The binder covers a largely nonpolar surface of a YolD-like family protein from Bacillales, comprising one face of a helix, a neighbouring strand and short helical turn, and two flanking loops. All structures and outcomes described here are computed, and none has been measured.

Target sequence: MTINPGDFSIAASQEFWMKGLLERLEVECRDMEYRGKPESTVAQCTAMMKDIYRSFQTGCRISMHTWDPFGAEELSGIVRIMNVKPLQIKLELNDGTFKWVWMANIVDTFT

Starting sequence of the 79-residue minibinder: SSSSSSSSSSSEELLMAILVLLFVLSISMQEGIEELVRKLARKFGMSRSKARKLYRRLQREMQKIISKIADIIEEALDQ

Folding the sequences together gives this model.
Amino acid sequence: MTINPGDFSIAASQEFWMKGLLERLEVECRDMEYRGKPESTVAQCTAMMKDIYRSFQTGCRISMHTWDPFGAEELSGIVRIMNVKPLQIKLELNDGTFKWVWMANIVDTFT
Amino acid sequence: SSSSSSSSSSSEELLMAILVLLFVLSISMQEGIEELVRKLARKFGMSRSKARKLYRRLQREMQKIISKIADIIEEALDQ
């Protein structure tokens, strides 16, 4: 199957995705238990950001677990670049190679 | 060194607060994208390859949104 840019564009899927998606999301979200813990999430992100920024500023080592639906990793290295646009970091791994990591994929950090 | 120390109390704290807020937002949005793709893949029988392509496309669009929010915050702070 050939995927055209329009298949995932707003124009190509707008009516179909909008109607069915909104209705299904509303039903599914009502059935799911929402976790309203913004302070807990902020505290976790603050702790992780402090570890990341310290590695960036001082060159100290940082370890982290990353996750997305298609894979998980444990990475160790030094944060060499912190980007805001887009929100990602560049790690120098222990073997001297470099890897870009989406910050949203980071689950935890430890030193 | 001198740049970090010249603004370390106010500017660095503000930068950290903004980064943490963007980080929290990006995690929340990415959790939503993960859930959306999982539900779509299940509902419509999407192959794993197609689901991955959709996820990565949505992730890139999310990052564009996060970047625009960062721009809005910067403009607001310039006032």

The binder's first helix lies along target C45, M49 and Y53 and continues to A104 and N105. Its second helix runs from target P69 and F70, past W102, to K85. Mutations always refer to the binder, and each trial is made on and compared with the running best, initially the starting design.

Trial 1 introduces M16L/F23M, and predicted binding improves. Both mutations lie in the first helix, and the pose shifts. L16 keeps the contact with target Y53 but gives up M49 and K50, while M23 retains target C45, M49 and M103 but leaves M48. These reduced contacts do not explain the gain, although flexible methionine may fit the nonpolar patch more easily than a rigid ring. Both mutations are carried forward.

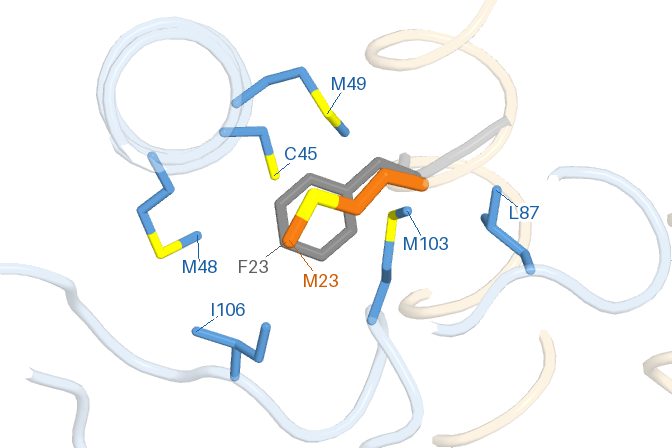
F23M is shown with the old side chain in gray, the new one in orange, and target residues including C45, M49 and M103 in blue. In every panel, a dashed line is a polar contact in that particular model; the text goes by what most predictions agree on, which may be fewer bonds.

In trial 2, the modelled interface after L19D/A51M/I65L/I73G is plausibly far less stable. D19 exchanges packing on target M49 for a hydrogen bond to Y53, and binder E12 loses its bonds to target Y53 and Q57. The other three sites, in the second helix, have little target contact. A carboxylate beside a nonpolar surface may be costly, as may a helix-weakening glycine.

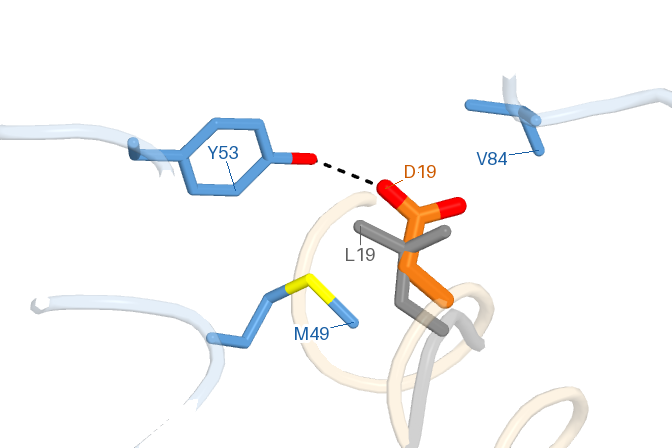
L19D is shown with target M49, Y53 and V84.

In trial 3, there is reason to expect that S28L/Q63Y makes binding neither stronger nor weaker. L28 forfeits a hydrogen bond to target E28, and Y63 loses one to the backbone of target L87 while staying against W102. Those bonds may contribute little, or the altered pose may compensate. The running best is unchanged.

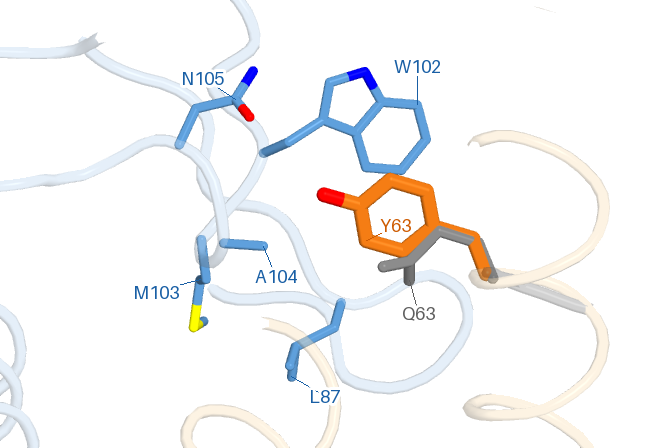
Q63Y is shown with target residues including L87 and W102.

With I27K/Q30K/R38E in trial 4, predicted binding improves. Where I27 only rests on target A104, K27 also reaches C45 and hydrogen-bonds to the backbone of A104 and I106. K30 trades a hydrogen bond to target N105 for one to the W67 backbone, and lies against D68, A104 and N105. Position 38 stays out of contact. Lysine plausibly suits this region because its hydrocarbon stem can pack while its amine reaches backbone carbonyls. All three mutations are kept.

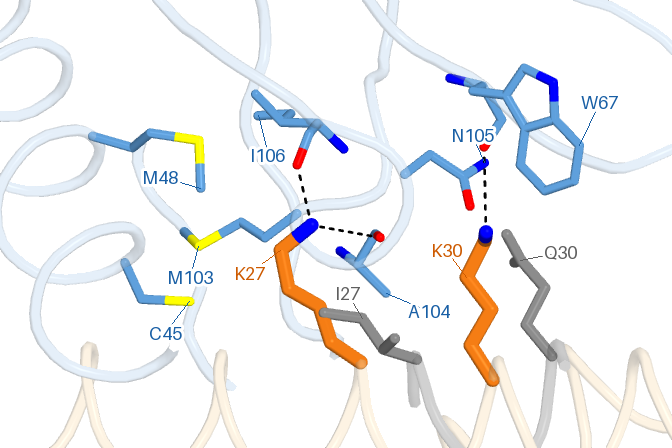
I27K/Q30K is shown with target residues including C45, W67, A104 and I106.

In trial 5, the interface after Y55I/E61W/I66M/A70W is predicted to be much less stable. In the second helix, I55 loses the tyrosine's packing on target D68, P69 and F70, and M66 disengages from target L87. W61 finds target M1 and W70 adds target V84, but the pose moves and binder K30 loses its backbone bond. The new tryptophan contacts apparently fail to offset these losses.

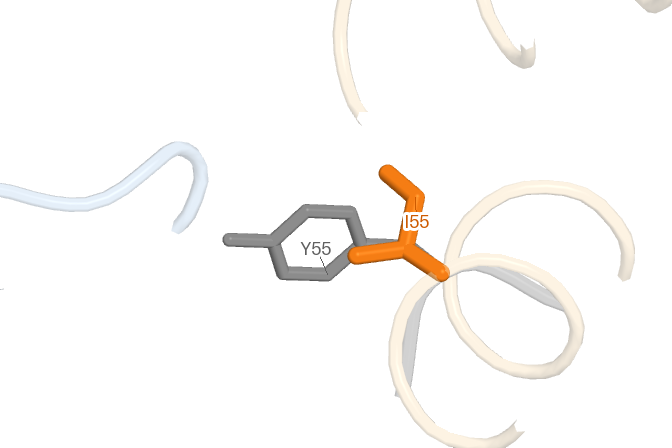
Y55I is shown with no target residue near enough to be drawn.

In trial 6, S67Q/E74W is expected to weaken binding. Q67 adds target P86 to its contact with K85, but W74 abolishes a salt bridge to that lysine, and binder D71 stops packing against it. Lost charge pairing is a likely cause.

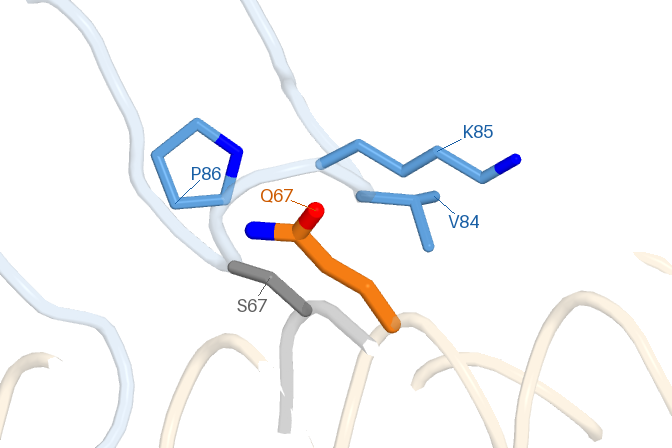
S67Q is shown with target V84, K85 and P86.

For V20I/E34I/R52K/Q59F in trial 7, computed binding improves. Three sites keep their partners: I20 on target C45, T46 and M49, I34 on target W67 and P69, and K52 on target F70. F59 replaces a hydrogen bond to target N105 with packing on W102 and A104. Binder K30 gains bonds to target N105 and the A104 backbone, while binder E12 loses its bond to target Q57. Better hydrophobic matching probably helps, though no single mutation can be credited. All four enter the running best.

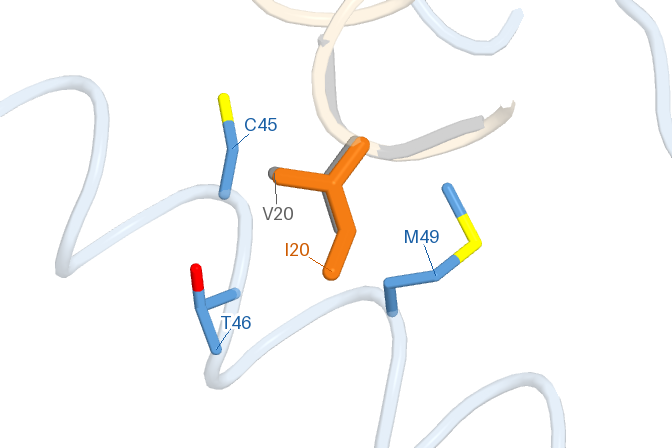
V20I is shown with target C45, T46 and M49.

In trial 8, the modelled interface after L16E/V24T/K52L/Y55P is far less stable. E16 leaves target Y53, and T24 moves from target V42 and C45 to K37. L52 switches from target F70 to P69, and P55 holds neither. Polar replacements probably erode packing along the first helix, while proline removes the aromatic ring and may distort the second.

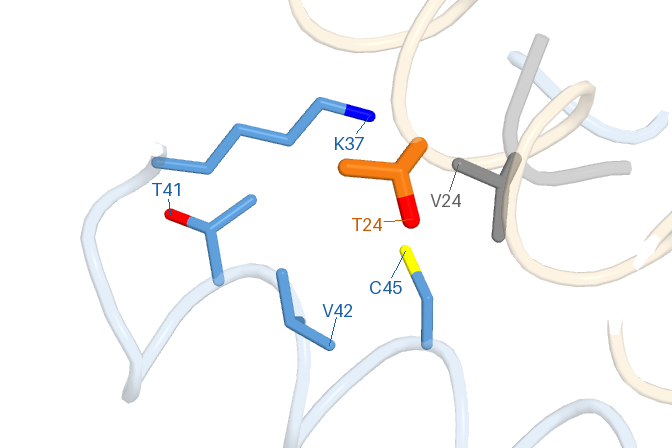
V24T is shown with target K37, T41, V42 and C45.

In trial 9, there is reason to expect that E35W/K43L/Y55K/F59H makes binding much weaker. K55 no longer covers target P69 and F70, and H59 keeps target W102 but loses A104. Binder K30 also loses its bond to the target A104 backbone. Since W35 only grazes target E28 and L43 makes no stable contact, the lost packing at 55 and 59 is the likelier explanation.

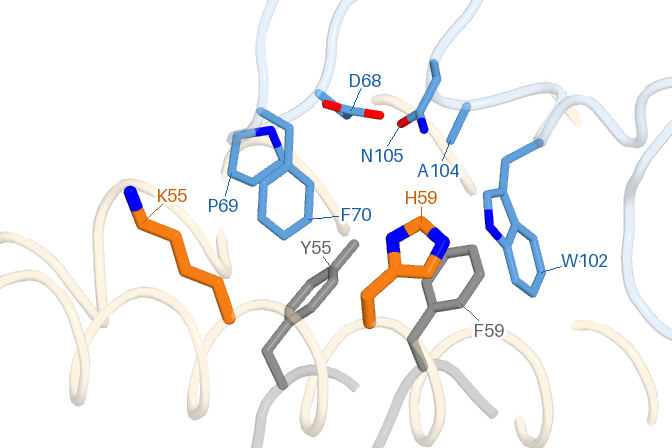
Y55K/F59H is shown with target residues including P69, F70, W102 and A104.

With S26A/M46L/A51S in trial 10, predicted binding is essentially unaffected. Position 26 only brushes target L87 and A104 as either residue, and neither loop position 46 nor helical position 51 engages the target. Elsewhere, binder L25 gains contact with target L25 and binder R56 loses target F70. The mutated sites appear tolerant of modest changes, but these are not retained.

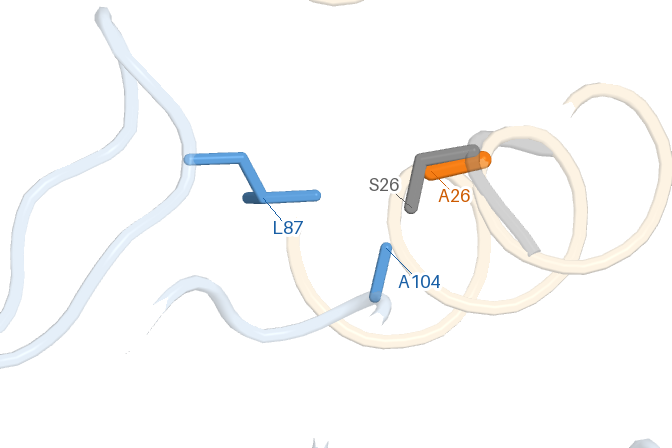
S26A is shown with target L87 and A104.

In trial 11, the computed interface after K27D/R42Q/E74R is plausibly less stable. D27 loses the lysine's packing on target C45 and A104 and its bond to the I106 backbone, as expected of a short side chain that cannot donate a hydrogen bond. R74 replaces the salt bridge to target K85 with a like charge. Either could account for the decline, whereas position 42 has no lasting target contact.

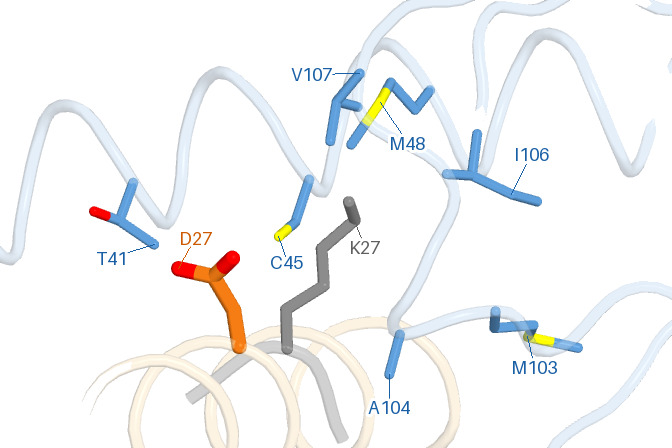
K27D is shown with target residues including T41, C45, A104 and I106.

In trial 12, L15F/A51S is expected to leave binding about as strong as before. F15 settles on target V84, which leucine only skims, and S51 lies at the fringe of target F70, with which binder R56 loses contact. Extra packing at this edge seems to bring little net benefit, and neither mutation is kept.

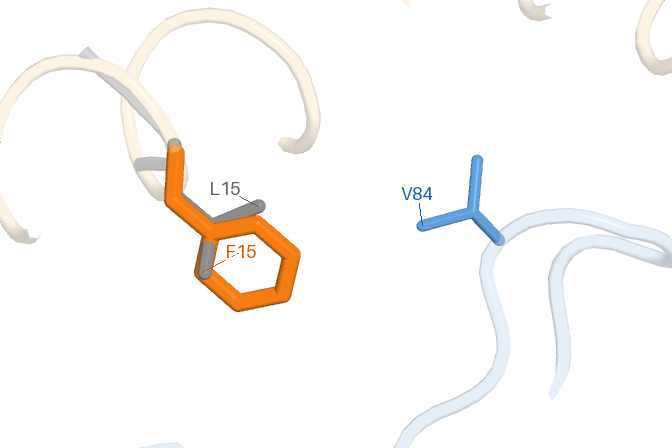
L15F is shown with target V84.

For E12D/I20L/K27L/K52A in trial 13, predicted binding suffers. D12 still bonds to target Y53, and A52 still meets target F70. However, L20 loses target M49, and L27 keeps target A104 without the C45 contact or the I106 backbone bond. This suggests that hydrophobicity alone is insufficient at 27, though side-chain shape at 20 may also matter.

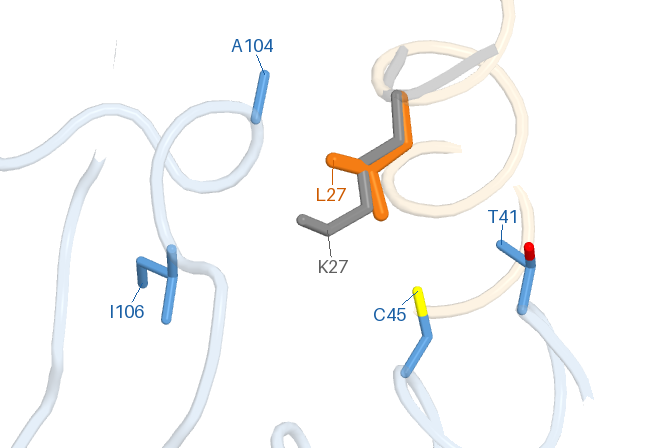
K27L is shown with target T41, C45, A104 and I106.

In trial 14, the interface after S26T/K27E/K30L is predicted to be far less stable. T26 gains packing on target A104, but E27 and L30 make only glancing contacts. The hydrogen bonds to target N105 and the backbone of W67, A104 and I106 disappear, and binder L22 and I66 leave target L87. Removing both amines plausibly releases a central anchor.

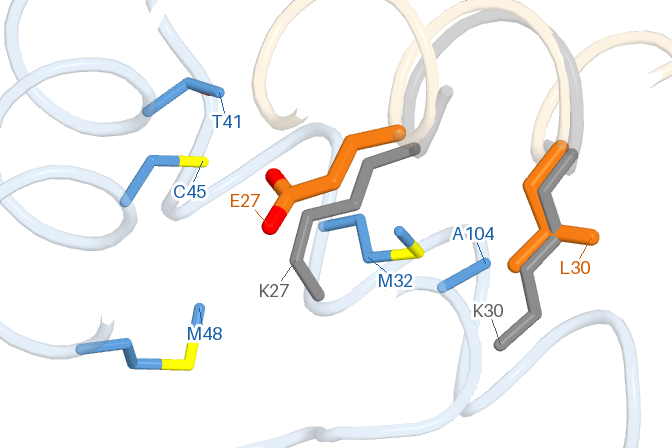
K27E/K30L is shown with target residues including C45, M48 and A104.

In trial 15, there is reason to expect that L19M/E35M/Y55I/S67Y weakens binding greatly. M19 adds target M82, Y67 adds target P86, and position 35 remains unengaged. I55, however, holds target P69 without F70. In the shifted pose, binder M23 loses target M48 and M49, and binder F59 loses target W102. As in trial 5, isoleucine seems unable to replace the broad tyrosine ring.

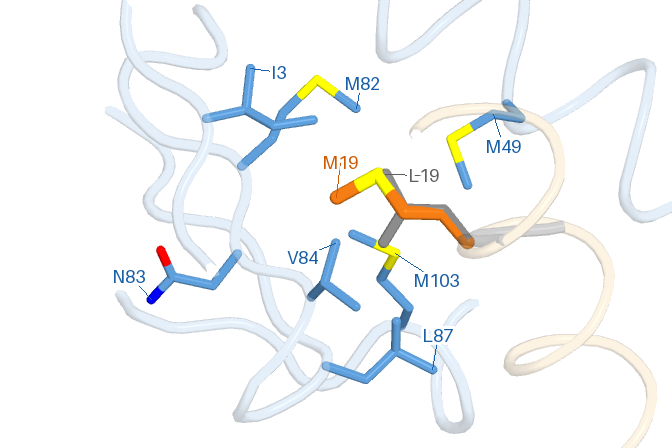
L19M is shown with target residues including M49, M82 and V84.

With K27E/E31I/F59L/E74K in trial 16, computed binding suffers severely. E27 loses its packing and the bond to the target I106 backbone, L59 keeps target W102 but not A104, and K74 loses the salt bridge to target K85. Position 31 stays off the interface. Two charge reversals and a smaller side chain at 59 probably weaken several regions at once.

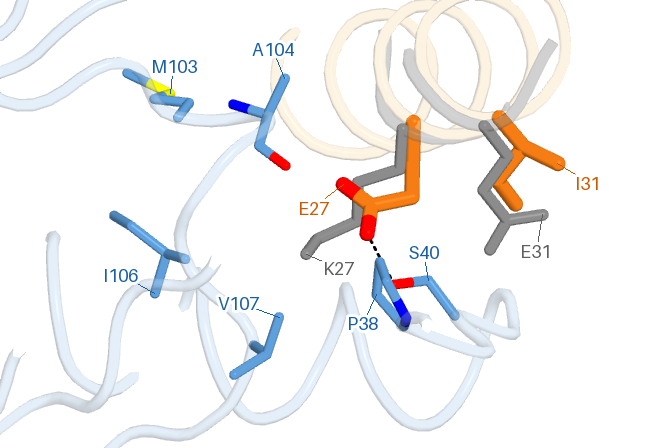
K27E/E31I is shown with target residues including M103, A104, I106 and V107.

In trial 17, the modelled interface after K30N/Q63L/S67Y is plausibly less stable. N30 preserves hydrogen bonds to target A104 and N105 but no longer reaches W67 or D68. L63 stays on target W102, and Y67 gains target P86 and a bond to the L87 backbone, while binder I66 and A70 lose their contacts with that loop. Asparagine may be too short to span the site, and the bulk of Y67 may displace its neighbours.

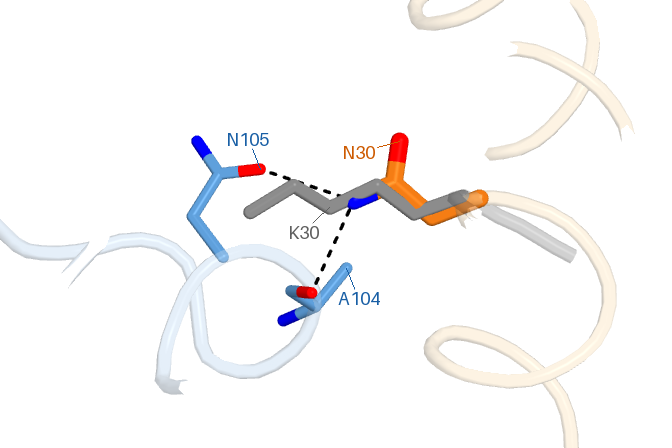
K30N is shown with target A104 and N105.

In trial 18, I20R/K27R is expected to make binding weaker. R20 gains a hydrogen bond to target T46 but loses M49. R27 still lies on target C45 and A104, yet bonds to Q44 instead of the I106 backbone. Positive charge alone may not suffice at 27, although the charge introduced at nonpolar position 20 could equally be responsible.

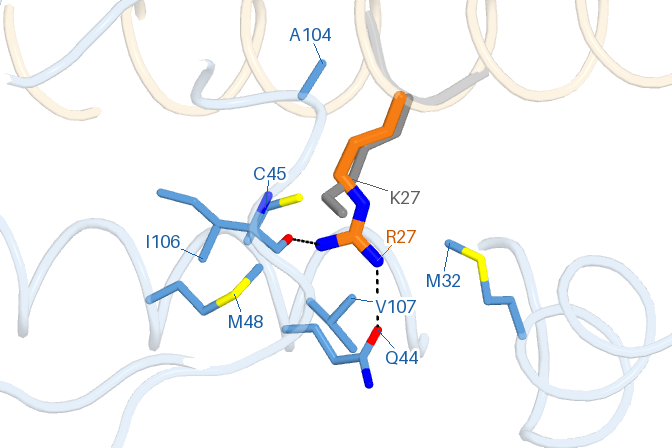
K27R is shown with target residues including Q44, C45, A104 and I106.

The best design overall is that of trial 7. It carries M16L/V20I/F23M/I27K/Q30K/E34I/R38E/R52K/Q59F, has a confidently modelled interface, and is predicted to bind far better than the starting design.

Final sequence: SSSSSSSSSSSEELLLAILILLMVLSKSMKEGIIELVEKLARKFGMSRSKAKKLYRRLFREMQKIISKIADIIEEALDQ

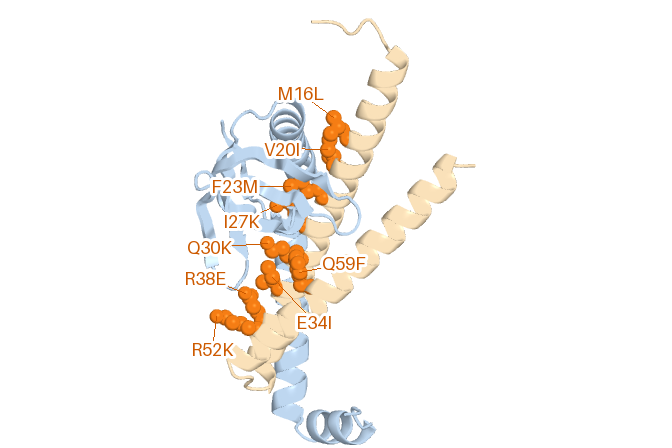
The whole final complex is shown with the target in pale blue, the binder in pale orange, and side chains that differ from the start as orange spheres.

The predictions favor a binder that surrounds a few well-placed hydrogen bonds with nonpolar packing, although each positional preference is inferred from mutations made in groups. Along the first helix, they favor hydrophobic L16, L19, I20, M23 and V24 against the target helix bearing C45, M49 and Y53, with I34 on target W67 and P69. At 27 and 30 they favor lysines, long enough to pack on target A104 and donate hydrogen bonds to the nearby backbone. Along the second helix, they favor aromatic Y55 on target P69 and F70, aromatic F59 on target W102 and A104, and acidic D71 and E74 beside target K85.

The predictions disfavor charged or polar residues in the hydrophobic stretch, acidic or purely nonpolar residues at 27, shorter side chains at 30, and loss of the ring at 55 or the negative charge at 74. Added bulk at 15, 67 or 70 creates new contacts, but no design carrying it is predicted to bind better than the one it is made from.